The target is a bacterial transcriptional activator domain-containing protein from Streptomyces sp. 150FB, and the stretch used here may be just one domain of it.

Target sequence: MAHRAELRLHALESLSRAHREAGHFGRSLDAALLAVAGEPLRESARREAIDTYLAEGNTVEAVRHFVEFRRLLREDLGLPPRPRCAR

The site is mostly helical. Its nonpolar residues include Ile50, Leu54, Val60, Val63, Phe66 and Val67, bordered by Asp51 and an arginine-rich rim that includes Arg47, Arg64, Arg70, Arg71 and Arg74. A loop carrying Leu79, Arg82 and Arg84 lies at one end. The binder is a 93-residue minibinder that meets this surface with three helices and nearby loops.

Starting binder: DEEEEEEEEELSAFSADMFIRILKYFAENHGENIGKSAKKVVKQLKKLKKELKGDPDVPEDELKVVDKFIKVFSKFAKDGNQSLEEILKEYEQ

Nothing here is measured in a lab, so every structure and every effect is a computed prediction. Each candidate makes substitutions in the binder and is compared with the baseline, the best design up to that point.

The first candidate changes Arg21 to Phe and Glu62 to Ile, a pair predicted to be affinity-neutral. In helix 1, Arg21 forms a salt bridge with target Asp51 but sits near the like-charged Arg47; Phe instead packs against both and against Leu54. In helix 3, Ile62 gives up the salt bridge to target Arg70 and lies along Arg70, Arg71 and Arg74. Arginine has a greasy stem, so packing may compensate for lost charge pairs. The baseline stays.

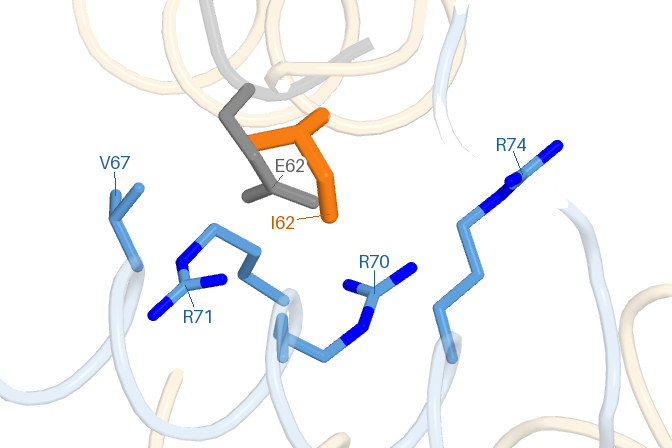
Binder Glu62 to Ile beside target Val67, Arg70, Arg71 and Arg74, with the old side chain gray, the new one orange and target residues blue. Throughout, dashed lines are the polar contacts of just the one model drawn; the text follows the consensus of the predictions, so the two can differ.

The variant with Leu11 to Met and Phe26 to Met, both in helix 1, is predicted to bind far less strongly. Leu11 rests against target Arg70, Arg74 and Leu79, whereas Met only grazes Arg70. Position 26 hardly reaches target Thr59 with either side chain. Losing the leucine's packing is a plausible cause, though the two effects cannot be separated.

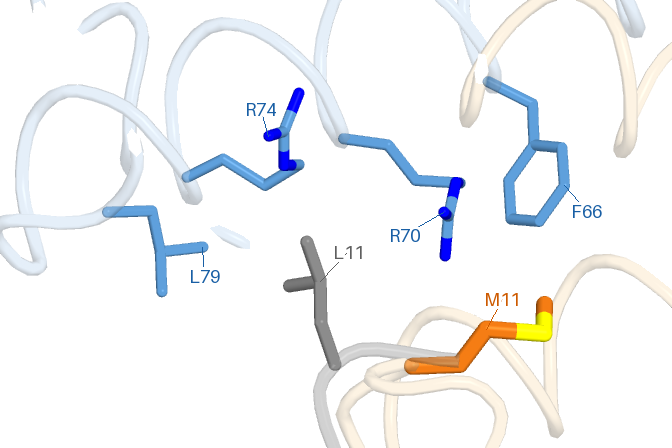
Binder Leu11 to Met, with target Phe66, Arg70, Arg74 and Leu79.

Carrying Arg21 to Lys and Phe26 to Ile, the binder is predicted to be severely impaired in binding. Lys21 keeps both the salt bridge to target Asp51 and the awkward closeness to Arg47, while Ile26 gains packing against target Leu54 and Thr59. These contacts do not explain the drop.

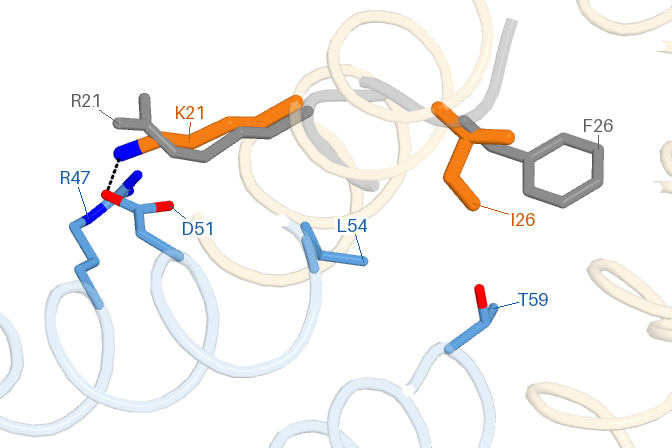
Binder Arg21 to Lys and Phe26 to Ile, with target Arg47, Asp51, Leu54 and Thr59.

With Phe26 to Leu and Glu60 to Gly included, the binder is expected to underperform the baseline by a wide margin. Leu26 skims target Thr59 as Phe did, and Gly60, in helix 3, loses only faint contact with target Arg82 and Arg84. Binder Phe73 also comes away from Thr59. Three different replacements for Phe26 have now accompanied large losses, so its ring may support the binder's own fold. Each had a partner substitution, however, and glycine can itself destabilize a helix.

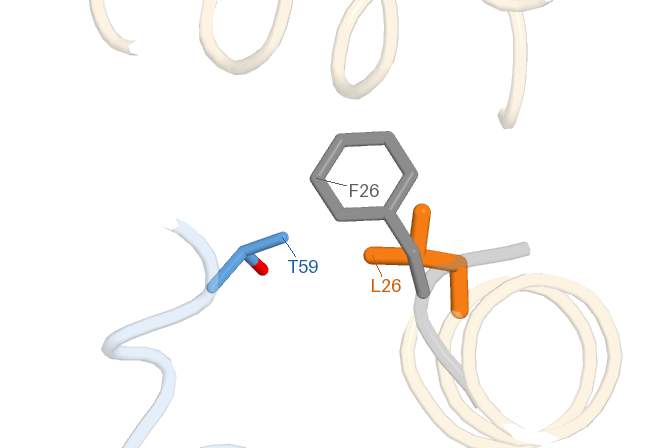
Binder Phe26 to Leu, with target Thr59.

Next come Asn29 to Lys and Asp61 to Gln, together predicted to be affinity-enhancing. Asn29 in helix 1 has no lasting contact, but the longer Lys donates a hydrogen bond to the backbone of target Ala55. In helix 3, Gln61 surrenders the aspartate's salt bridges to target Arg74 and Arg82 and simply packs against Arg74, which now pairs with binder Glu62. The new hydrogen bond and the rearranged charges could each contribute. This candidate becomes the baseline.

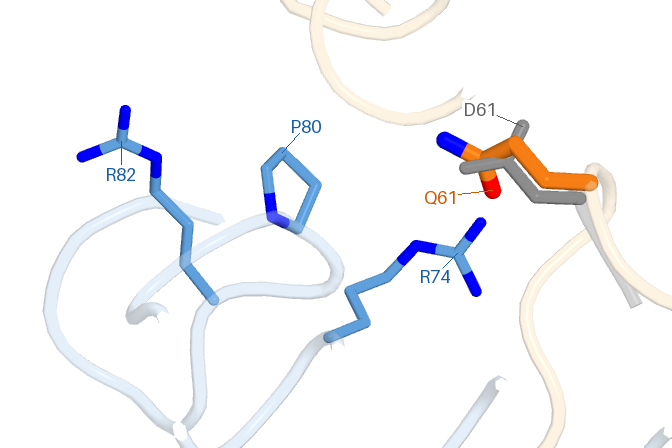
Binder Asp61 to Gln, with target Arg74, Pro80 and Arg82.

The variant with Arg21 to Glu and Asp57 to Leu is expected to bind about as strongly as the new baseline. Glu21 loses the salt bridge to target Asp51 and only brushes Arg47, but the like-charge pairing with Arg47 goes too, so the effects may cancel. Loop position 57 stays at the fringe of target Arg71. Neither substitution is kept.

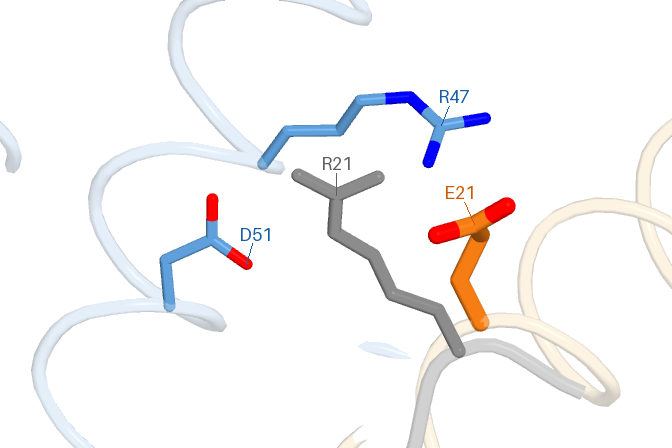
Binder Arg21 to Glu, with target Arg47 and Asp51.

Carrying Lys29 to Asp and Glu62 to Trp, the binder is computed to bind much more weakly. Asp29 cannot donate the hydrogen bond to the backbone of target Ala55. Trp62 packs against target Val67, Arg70 and Arg71 but forfeits the salt bridges to Arg70 and Arg74. Either loss could matter, although Ile62 was tolerated in an earlier background, so position 62 does not always need a charge.

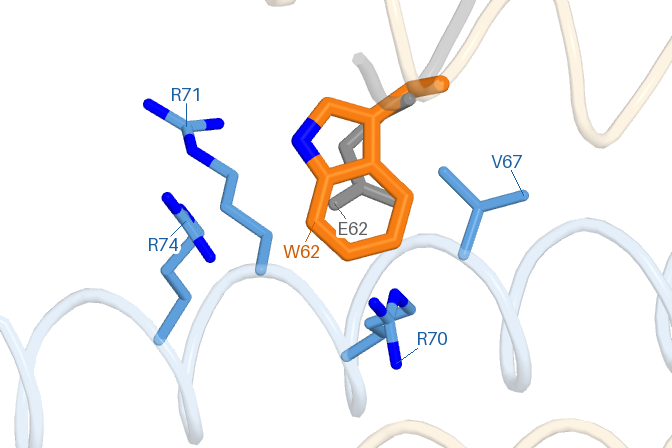
Binder Glu62 to Trp, with target Val67, Arg70, Arg71 and Arg74.

With Val58 to Met and Val65 to Gln in place, the binder is expected to outbind the baseline. In the loop before helix 3, Val58 has no settled contact, while Met reaches target Val67 and Arg71. Gln65, within helix 3, packs against target Phe66 and Arg70 just as Val did. The methionine's added reach is the more visible explanation, but glutamine also suits a helix better than valine does. Both enter the baseline.

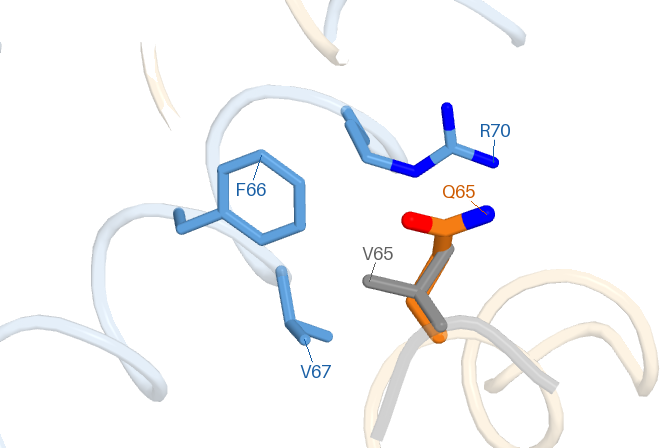
Binder Val65 to Gln, with target Phe66, Val67 and Arg70.

For Ile22 to Lys with Val66 to Phe, the prediction is strongly affinity-reducing. Lys22 in helix 1 still touches target Leu54, but brings a charge to a nonpolar patch. In helix 3, a valine that scarcely meets target Val67 becomes a ring pressing on Val63, Arg64 and Val67. The binder shifts, and its Glu8 and Leu11 both lose hold of target Arg74. The charge, the extra bulk or both may be forcing it out of position.

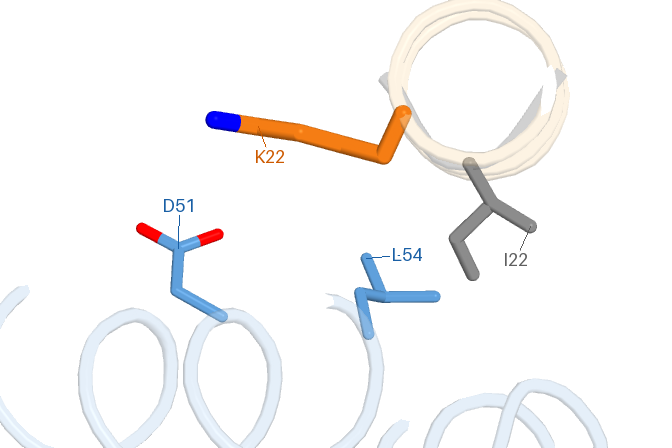
Binder Ile22 to Lys, with target Asp51 and Leu54 and the old binder laid onto the new pose.

The variant with Glu7 to Asp and Met18 to Phe roughly matches the baseline in predicted binding strength. The shorter Asp7, in the opening loop, keeps target Leu79 but loses Leu77. Met18 in helix 1 packs against target Arg47, Ile50 and Phe66, and Phe extends this to Glu43, Arg46 and Phe69. Meanwhile, binder Phe14 loses target Phe66 and Arg70, so the larger ring may mostly redistribute packing. The baseline is unchanged.

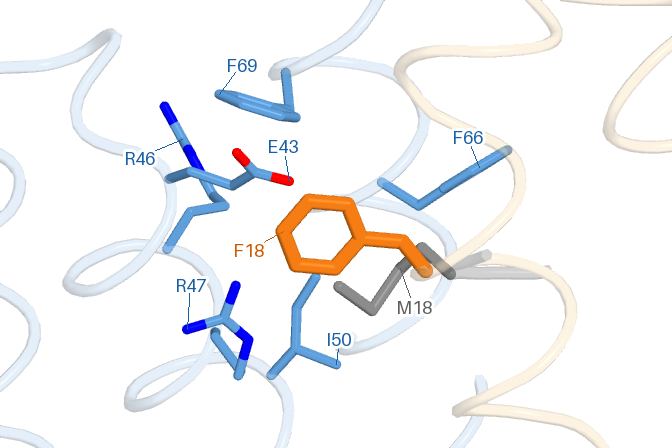
Binder Met18 to Phe, with target Glu43, Arg46, Arg47, Ile50, Phe66 and Phe69.

Carrying Asp57 to Asn and Phe69 to Leu, the binder is predicted to be impaired in binding. Position 57 remains marginal beside target Arg71. Binder Phe69 in helix 3 lies against target Val63 and Phe66, and Leu retains only Val63. The lost contact between aromatic rings is the likelier cause.

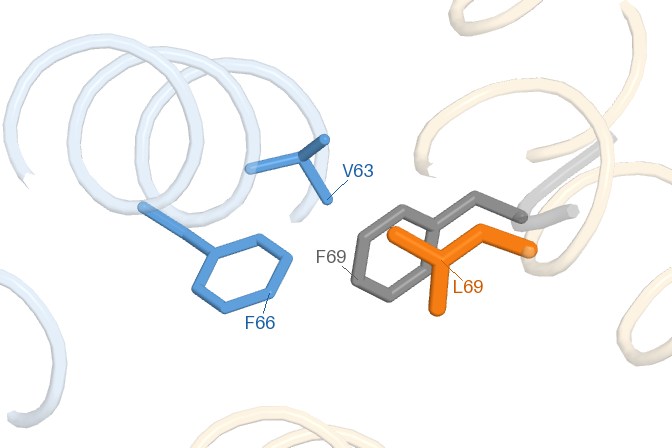
Binder Phe69 to Leu, with target Val63 and Phe66.

With Glu4 to Ser and Tyr25 to Phe, the binder is expected to track the baseline closely. Near the start of the chain, Ser4 loses only a glancing contact with target Leu79 and Pro80. Phe25 in helix 1 covers target Leu54 and Ala55 as Tyr does, suggesting that the hydroxyl adds little. Neither change is carried forward.

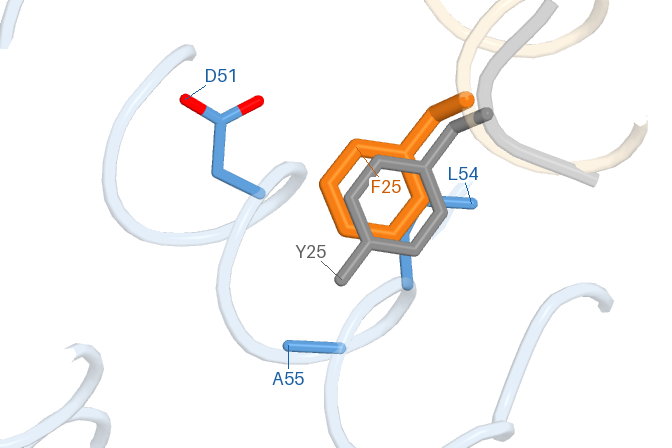
Binder Tyr25 to Phe, with target Asp51, Leu54 and Ala55.

Ser15 to Gln with Asp57 to Tyr is predicted to be affinity-reducing. Gln15 in helix 1 preserves the serine's hydrogen bond to target Arg70 and its contact with Phe66, and adds packing on Arg70. Tyr57 leaves the edge of target Arg71 to rest against Arg84. Yet binder Phe14, Met58 and Gln65 lose contact with target Arg70, Val67 and Phe66, respectively. The larger side chains may gain their contacts at their neighbours' expense.

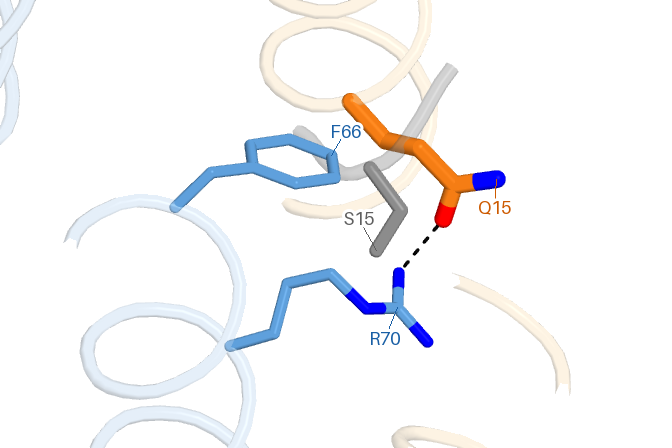
Binder Ser15 to Gln, with target Phe66 and Arg70.

The variant with Asp1 to Asn and Tyr25 to Lys is predicted to bind more strongly. Position 1 makes no stable contact before or after. Lys25 keeps the tyrosine's packing on target Leu54 and trades Ala55 for Asp51, while binder Lys29 settles against target Ala55 and Gly57. A long side chain with a positive tip plausibly suits a leucine next to an aspartate, although no salt bridge appears and Asn1 may contribute indirectly. This is the new baseline.

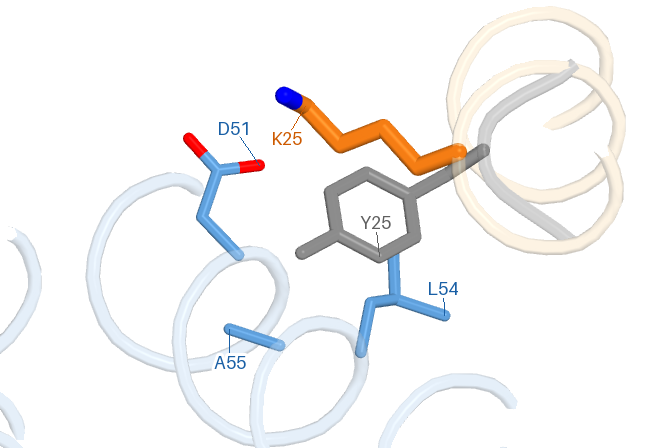
Binder Tyr25 to Lys, with target Asp51, Leu54 and Ala55.

Carrying Leu11 to Ile and Leu45 to Tyr, the binder is computed to bind less well. Ile11 holds target Leu73 and Arg74 but loses Arg70. In helix 2, Tyr45 keeps the leucine's contacts with target Val60 and Val63 and adds Thr59, which binder Phe73 loses. Crowding there is possible, but both replacements for Leu11 have weakened its contact with Arg70, hinting that leucine's shape matters.

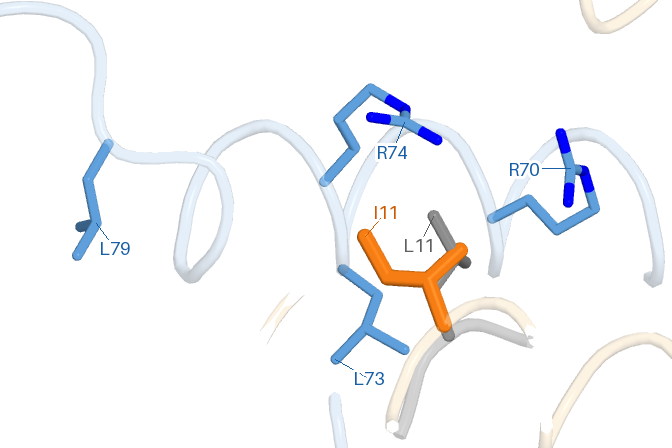
Binder Leu11 to Ile, with target Arg70, Leu73, Arg74 and Leu79.

With Phe14 to Trp and Phe19 to Arg, both in helix 1, the binder is expected to stay level with the baseline. Trp14 meets the same target residues as Phe: Glu43, Phe66, Phe69 and Arg70. Arg19 firms up a slight contact with target Phe66, while binder Lys29 loses target Gly57. There seems to be room for these changes but no net benefit, and they are dropped.

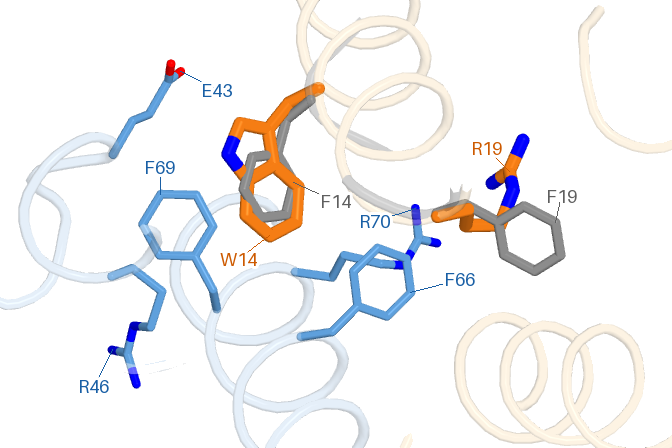
Binder Phe14 to Trp and Phe19 to Arg, with target Glu43, Arg46, Phe66, Phe69 and Arg70.

Glu7 to Lys with Val41 to Leu is predicted to be affinity-neutral. Lys7 keeps the contact with target Leu79 and adds packing and a backbone hydrogen bond at Leu77. In helix 2, Leu41 extends the valine's reach from target Thr59 to Val60, but binder Phe73 again loses Thr59. Gains and losses may balance, and the baseline stands.

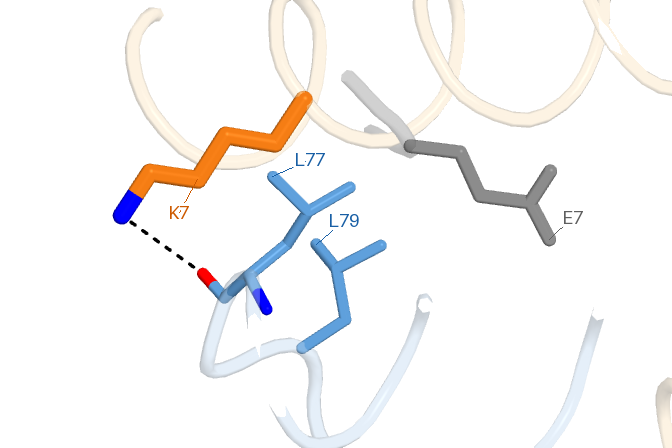
Binder Glu7 to Lys, with target Leu77 and Leu79 and the old binder laid onto the new pose.

The best design overall therefore carries Asp1 to Asn, Tyr25 to Lys, Asn29 to Lys, Val58 to Met, Asp61 to Gln and Val65 to Gln. It is predicted to bind far better than the starting design, with a confidently modelled interface.

Final binder: NEEEEEEEEELSAFSADMFIRILKKFAEKHGENIGKSAKKVVKQLKKLKKELKGDPDMPEQELKQVDKFIKVFSKFAKDGNQSLEEILKEYEQ

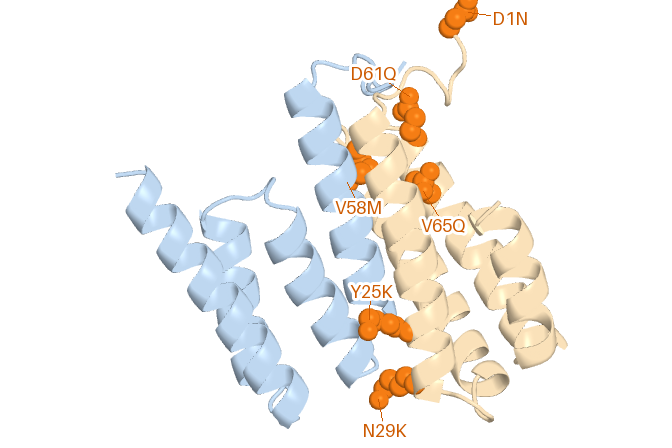
The whole final complex, with the target pale blue, the binder pale orange and side chains that differ from the start as orange spheres.

The predictions favor a nonpolar centre over target Ile50, Leu54, Val60, Val63 and Phe66, supplied by binder Met18, Ile22, Leu45, Leu48 and an aromatic ring at position 69. Toward target Arg70 and Arg74, they favor leucine at binder position 11, an aromatic at 14, a small hydrogen-bonding serine at 15 and glutamate at 62. At the edges they favor long, flexible binder side chains: Lys25 by target Asp51 and Leu54, Lys29 at the backbone of Ala55, and Met58 over Val67 and Arg71. Despite the target's many arginines, neutral glutamine serves at binder positions 61 and 65, and position 21 tolerates quite different chemistries.

Because the substitutions come in pairs, the warnings are inferences. The predictions argue against replacing binder Phe26, Leu11 or Phe69, putting a charge at 22 or an acid at 29, and adding bulk at 15, 45, 62 or 66. Extra contacts often bring no predicted gain here, especially when neighbouring residues lose their own.